Our starting design was a 94-residue minibinder that laid one strand alongside a strand of its target, a SEC-C domain-containing protein from Bacilli. All structures and binding effects here were computed, not measured in a laboratory.

The target: MIELSHVKKQFNSLDGLKVISFIEKNKSIIIFFYFDATVAINGANFLINHKVQIEIPKNYPIGLPIVFEIGEKQVTNYSHINPDSKGTFCLGTELDIRRKIKPDYSLSKYVRIIAEFLGIYKYYRKYGVYPYGDREHGSLGILEAYKELFDVTTNQQVSSLMQVSKLKNGFRNKKCPCNSGIKFKKCHWSILSTIFSNPLELSQMKKDYNILKGG

The starting design: RRRRPRVRELSSRPLSSDGRTIRALLRVDGTDAETYLFVPSRRRGGRRRRFFATVIVMRRKGSPSASSSFSRDDFDLTSAITRFLLRRYAHLLR

Co-folded model of the target and the binder:
């Protein structure tokens, strides 16, 4: 469980932002701040001065923060703003985010993700295209993320790998669950072993699989 | 007379296991800047993927630069930092 004093120490020491205030709630800590940063993408420079609220669950990094713009909003008419009452930022899939903030899960990495999101927004508004491609929303976005993680091309391959419930050494010489015909130890054993050894990654994969099949 | 910002690296470390996300502390005309360089994997196949790098410049607390009002000099500074990092880490671009 994170403590208010720990969050204050981290945010007050971060460059590229100015803290306005902290609010402690029963299950979360809220920080109001504005950015003081720039983002350069493919030679284009973008001012990042947005005023932002981040709500960090006290069980972070099990739960992930919720982020949205406050005050006079600069981010408008954008598909990566969720259609909720607050206009929360869609920073990517939870898998994408966890891969960027591990292994230390520092809040400075999270702030960088937000700054990049705002820079990509400005790039898109100026040029009409995304600099690194655009992640699909919902289940399609989750499938894209796991195709990248597993380096596979079909939804079936993703589903078959995500259905693995346990890893036993005796499975290493059997054919990989992805149905490539390759031995497990030479195919996806390594990536699945990494996931199974990390409770946050394993829990994320199980959550994502339930989303994909529950549709 | 207008001089180009002088940029030098004080320290750096990779933040990702593939070495493609780097945190670097730079000195720029006597002021320190915390910067982040992210270079997408070049192994992202296909001809449609352009080589992009994202540089994020986090202005130091207590910097003489204005908080919410960036000047033309701030964008020139960011461009100098970007050129420095892309040259310094050119091996990541290909």
């Amino acid at each position: 469980m994170i403590e208010l004093s720990h969050v204050k120490k981290q945010f007050n020491s971060l460059d590229g932002l100015k803290v306005i205030s902290f609010i402690e709630k029963n299950k979360s800590i809220i920080i109001f701040f504005y950015f003081d940063a720039t983002v350069a993408i493919n030679g284009a420079n973008f001012l990042i001065n947005h005023k932002v609220q981040i709500e960090i669950p006290k069980n972070y990094p099990i739960g992930l923060p919720i982020v949205f713009e406050i005050g006079e909003k600069q981010v408008t008419n954008y598909s990566h703003i969720n259609p909720d009452s607050k206009g929360t930022f869609c920073l990517g899939t939870e898998l994408d985010i966890r891969r960027k903030i591990k292994p230390d899960y520092s809040l400075s990495k999270y702030v960088r993700i937000i700054a990049e999101f705002l820079g990509i927004y400005k790039y898109y508004r100026k040029y009409g295209v995304y600099p690194y491609g655009d992640r699909e929303h919902g289940s399609l976005g989750i499938l894209e993320a796991y195709k990248e993680l597993f380096d596979v091309t079909t939804n079936q391959q993703v589903s078959s790998l995500m259905q693995v419930s346990k890893l036993k050494n005796g499975f290493r010489n059997k054919k990989c669950p992805c149905n490539s015909g390759i031995k497990f130890k030479k195919c996806h054993w390594s990536i699945l072993s990494t996931i199974f050894s990390n409770p946050l990654e394993l829990s994320q994969m199980k959550k994502d699989y339930n989303i994909l099949k529950g549709g | 007379r207008r001089r180009r910002p002088r940029v030098r690296e004080l320290s750096s470390r990779p933040l990702s296991s593939d070495g493609r996300t780097i945190r670097a502390l730079l000195r720029v005309d006597g002021t320190d800047a915390e910067t982040y360089l992210f270079v997408p994997s070049r192994r992202r196949g296909g001809r449609r993927r352009r080589f992009f790098a994202t540089v994020i410049v986090m202005r130091r607390k207590g910097s003489p630069s204005a908080s919410s009002s960036f000047s033309r000099d701030d964008f020139d500074l960011t461009s100098a930092i970007t050129r420095f990092l892309l040259r310094r880490y050119a091996h990541l671009l290909r």

Let's first see how it sat. In the binder's fourth strand, V55 and V57 made backbone hydrogen bonds with target A40 and T38, while T54, I56 and M58 supplied side-chain packing. At one end, binder F52 rested against target P131 and Y132. At the other, binder R59 and R60 formed salt bridges with target D36 and D15. The binder's helix lay across target T38, A40 and N45. We'll compare each variant with the best design up to that point, the baseline.

## Trial 1: R72P

The predicted effect of R72P was weaker binding. Binder R72, in the helix, had no lasting contact with the target, and the proline variant could not be placed reliably. Proline may have disturbed the local backbone, but the contacts offered no explanation.

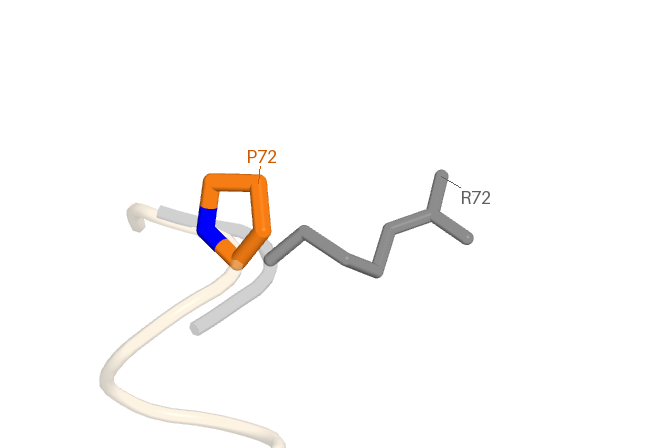
R72P, with the old side chain gray and the new one orange; target residues, blue when shown, are too distant to appear. Dashes in these pictures mark polar contacts in a single prediction; the text goes by what most predictions agree on, which may be fewer bonds.

## Trial 2: R72E

In the R72E variant, the predicted interaction was weakened. This substitution reversed the charge at the same site and left the binder's placement uncertain. With no steady arginine contact to lose, the cause was unclear. The starting design remained the baseline.

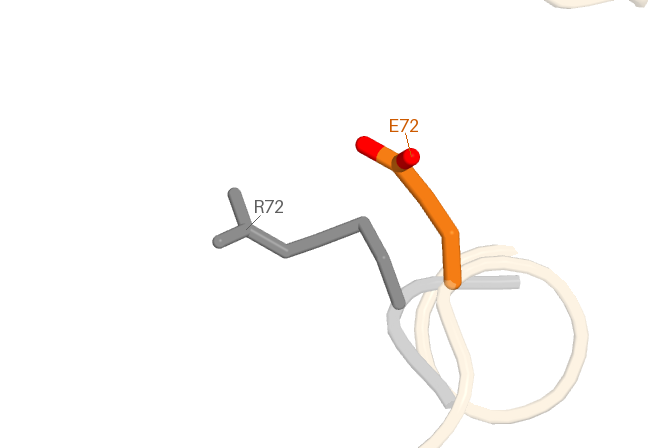
R72E, with no target residue near enough to draw.

## Trial 3: F38N

With F38N engineered in, the target was predicted to find the binder a far tighter partner. In the third strand, phenylalanine had only grazed target E116, whereas asparagine hydrogen-bonded to it. An amide presumably suited that carboxylate better than a hydrophobic ring did. Binder I56 also gained packing against target A115, and F38N entered the baseline.

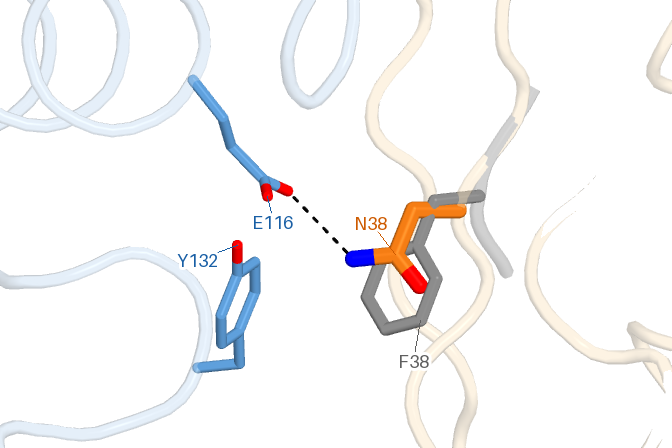
F38N beside target E116 and Y132.

## Trial 4: M58F

The expected effect of M58F was weaker binding. At the end of the fourth strand, methionine lay against target D15 and G16. Phenylalanine kept both and reached A37, R112 and A115 as well. Notice that touching more did not help; perhaps the rigid ring fitted less comfortably than the flexible methionine.

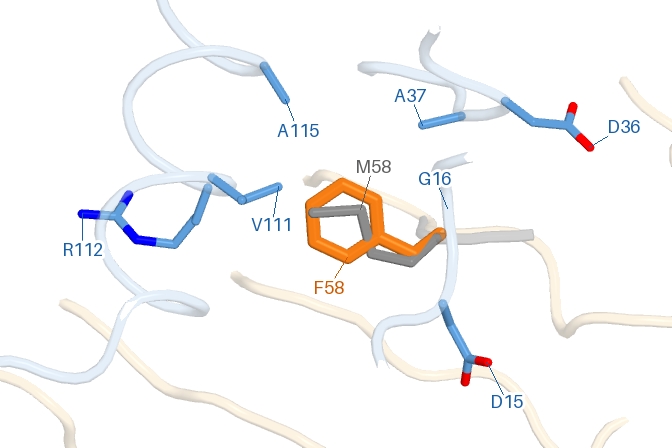
M58F among target D15, G16, A37, R112 and A115.

## Trial 5: M58K

In the M58K variant, the modelled interaction was greatly weakened. Where methionine had nestled against target D15 and G16, lysine gave no dependable arrangement of the complex. Partly burying a positive charge near target R112 may have been costly.

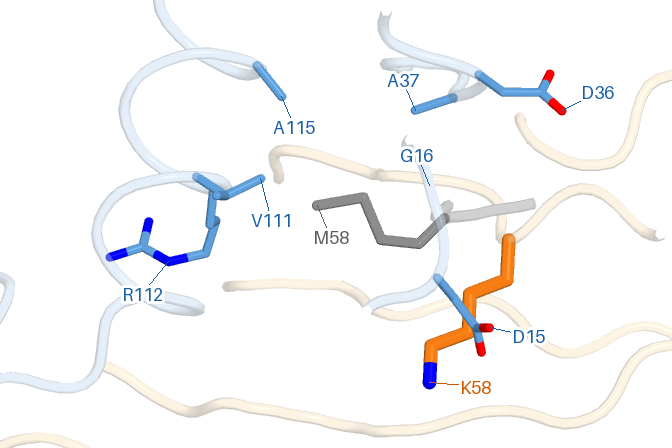
M58K near target D15, G16 and R112.

## Trial 6: S17E

Introducing S17E made the binder a tighter predicted partner. This loop serine had made no consistent contact, but the longer, negatively charged glutamate formed a salt bridge with target K102, a plausible source of the gain. Elsewhere, binder T54 gained packing against target I41, while binder R60 lost its bridge to target D15. The baseline became S17E+F38N.

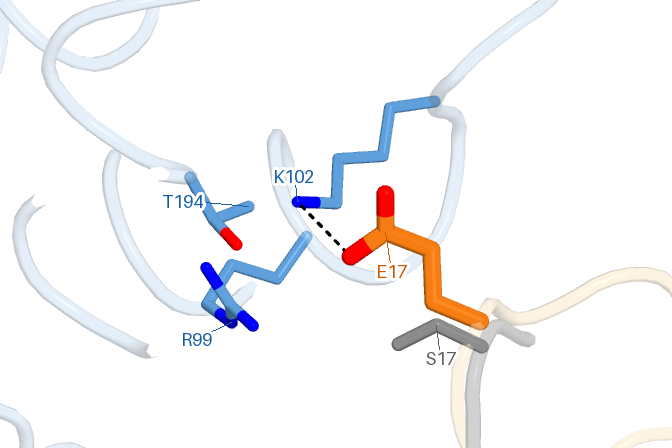
S17E with target R99, K102 and T194.

## Trial 7: F52Y

The computed effect of F52Y was much weaker binding. Either ring at this loop position leaned on target Y132, though binder S79 lost its hydrogen bond to target N45 in the variant. The added hydroxyl may have been poorly accommodated, but the local contacts didn't explain so large a drop.

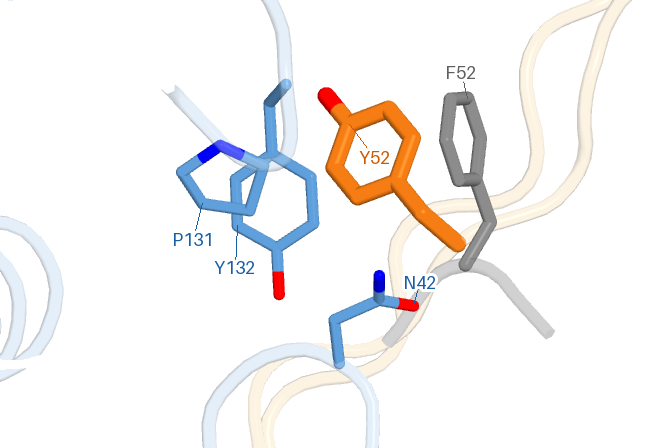
F52Y beside target N42, P131 and Y132.

## Trial 8: M58F

In the M58F variant, now built on S17E+F38N, the computed interaction was again weakened. The ring added target A37 and A115 to methionine's contacts with D15 and G16, and binder T78 gained a hydrogen bond to target T38. Again, shape seemed to matter more than reach.

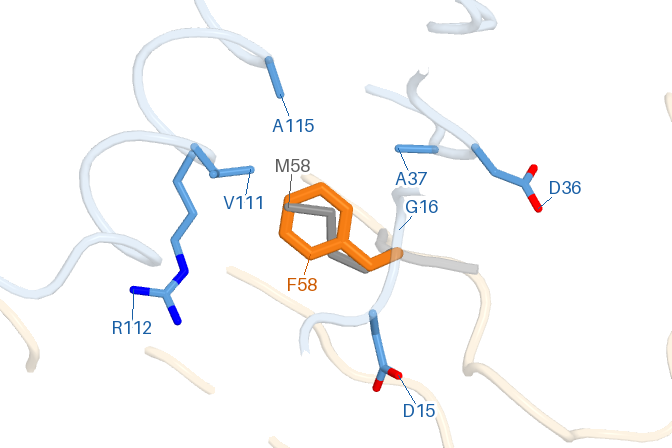
M58F surrounded by target D15, G16, A37 and A115.

## Trial 9: I56H

With I56H, the target was expected to find the binder a far looser partner. Isoleucine had reached from the fourth strand to target V39, A115 and E116; with histidine, no trustworthy placement emerged. A polar ring was probably a poor replacement for a branched hydrocarbon at the heart of the interface.

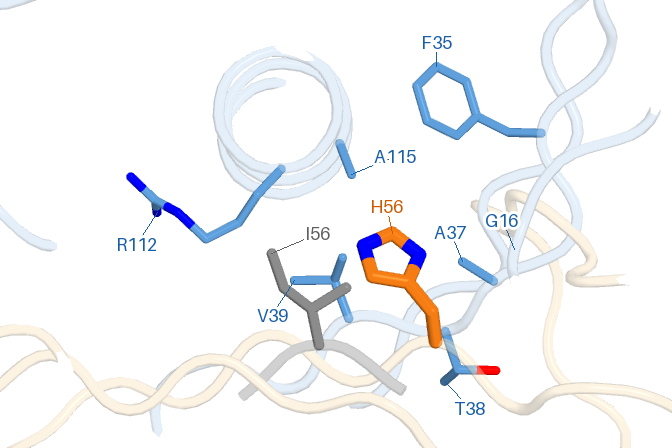
I56H near target V39, R112 and A115.

## Trial 10: R60Y

The predicted effect of R60Y was much weaker binding. In this baseline, the loop arginine only brushed target D15. Tyrosine settled against it, but neighbouring binder K61 lost its packing with target L14 and its hydrogen bond to the target L17 backbone. Removing a positive charge near an aspartate and disturbing the loop may both have hurt.

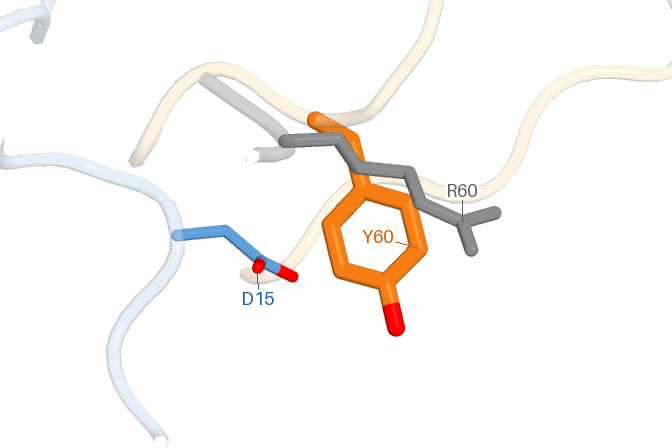
R60Y next to target D15.

## Trial 11: F70W

In the F70W variant, the modelled interaction was essentially preserved. Phenylalanine in this loop touched target L47, and the larger tryptophan extended to A37 and T38 too. There was apparently room for a bigger ring but little reward, and the baseline kept F70.

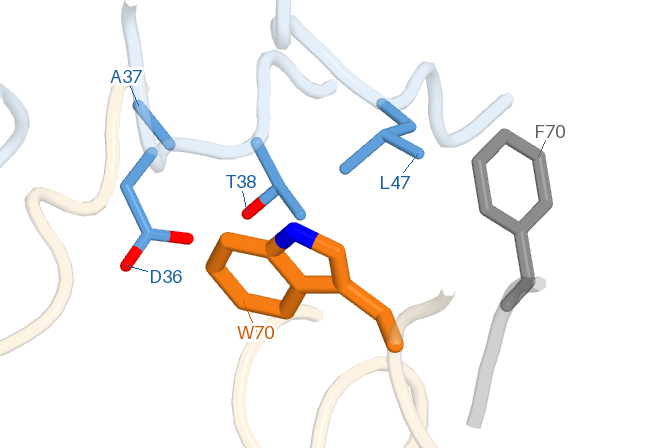
F70W with target D36, A37, T38 and L47.

## Trial 12: M58N

Building in M58N made the binder a far looser predicted partner. Methionine's packing against target D15 and G16 gave way to an uncertain binding geometry. Taken with phenylalanine and lysine, the short, polar asparagine suggested that this site preferred a flexible, nonpolar side chain.

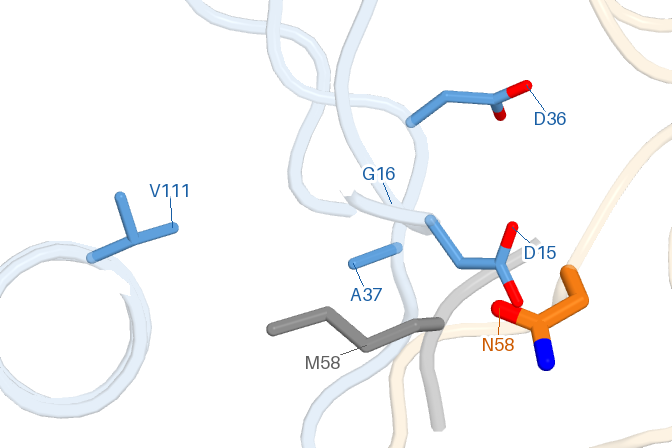
M58N near target D15, G16 and A37.

## Trial 13: L15V

The modelled effect of L15V was weaker binding. The binder loop kept its backbone hydrogen bond to target K109, but valine lost leucine's packing against that residue, probably for lack of length. Binder R60 regained its salt bridge with target D15, apparently without making up the difference.

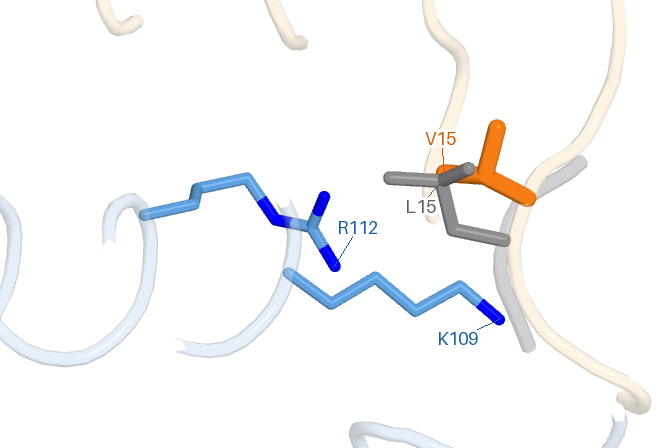
L15V beside target K109 and R112.

## Trial 14: R59E

In the R59E variant, the computed interaction was severely weakened. This loop arginine had formed a salt bridge with target D36 and backbone hydrogen bonds with target G16 and D36. The glutamate variant could not be positioned with confidence, plausibly because attraction to D36 had become repulsion.

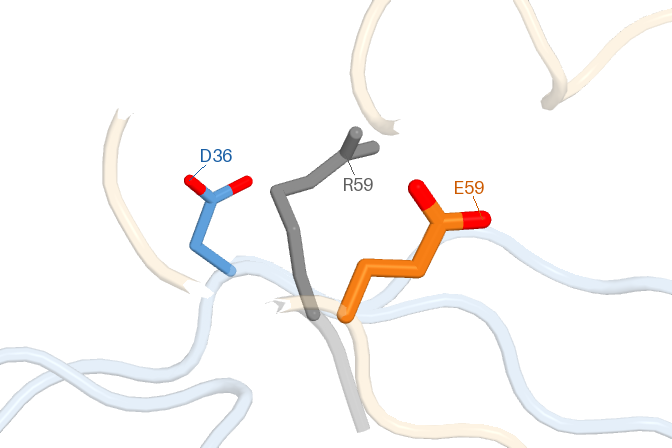
R59E next to target D36.

## Trial 15: R72E

With R72E added to S17E+F38N, the target was predicted to find the binder a tighter partner. Neither side chain at this helix position held a target contact. However, binder R60 recovered its salt bridge with target D15, and binder F70 traded target L47 for packing and a backbone hydrogen bond with D36.

Remember that this substitution fared worse in the starting design, so its effect seemed indirect and dependent on the surrounding sequence. It joined the baseline.

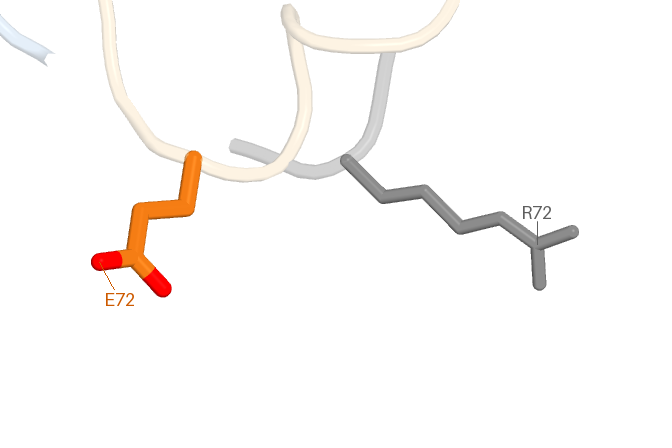
R72E, with no target residue within drawing range.

## Trial 16: S79V

The expected effect of S79V was weaker binding. The helix serine had hydrogen-bonded to target N45, which valine, lacking a hydroxyl, merely skimmed. Binder F75 also lost its backbone hydrogen bond to N45, and binder T78 its packing against target T38, suggesting that serine helped seat the helix.

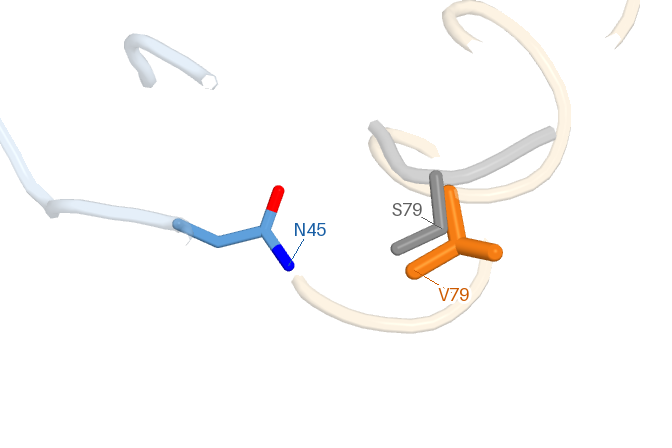
S79V beside target N45.

## Trial 17: S68Y

In the S68Y variant, the predicted interaction was roughly preserved. Both residues made only glancing contact from their loop to target D36. Binder R59 lost its backbone hydrogen bonds to target G16 and D36, along with its packing on D36, and why that cost so little was unclear. The baseline kept S68.

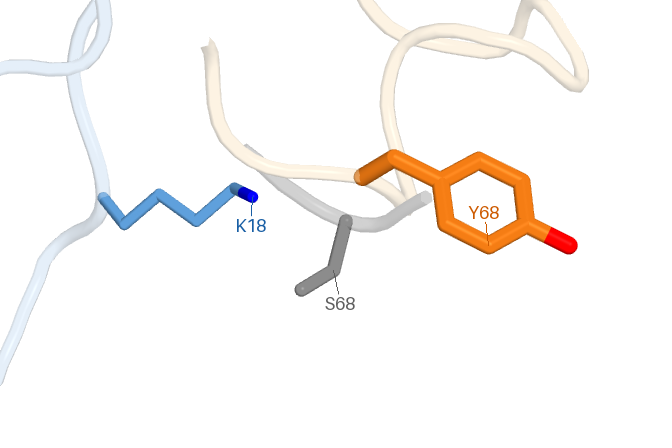
S68Y near target K18.

## What this target wants

That left S17E+F38N+R72E as the best design, with a confidently modelled interface and far better predicted binding than the start.

Its sequence: RRRRPRVRELSSRPLSEDGRTIRALLRVDGTDAETYLNVPSRRRGGRRRRFFATVIVMRRKGSPSASSSFSEDDFDLTSAITRFLLRRYAHLLR

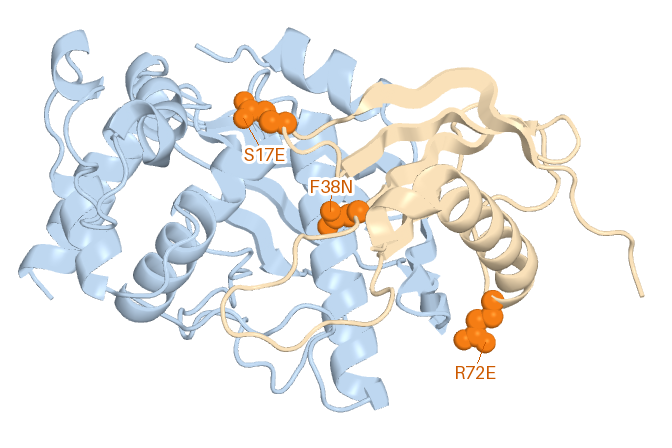
The whole complex, with the target pale blue, the binder pale orange and the S17E+F38N+R72E side chains as orange spheres.

So what should you take away? The predictions favored a binder strand paired with target T38 and A40, carrying a branched hydrophobic isoleucine at 56 and a flexible methionine at 58. Around it, they preferred phenylalanine at binder position 52 against target Y132, and leucine at 15 beside target K109.

They also favored well-matched polar partners: binder N38 for target E116, binder S79 for target N45, binder E17 for target K102, and binder R59 and R60 for target D36 and D15. Glutamate at binder position 72 helped once S17E+F38N was present, while larger aromatics at 68 and 70 were merely tolerated.

Finally, the predictions argued against giving the binder histidine at 56, an aromatic, charged or short polar residue at 58, tyrosine at 52 or 60, an acid at 59, valine at 15 or 79, or proline at 72. Extra contact alone earned little; the chemistry apparently had to suit the site.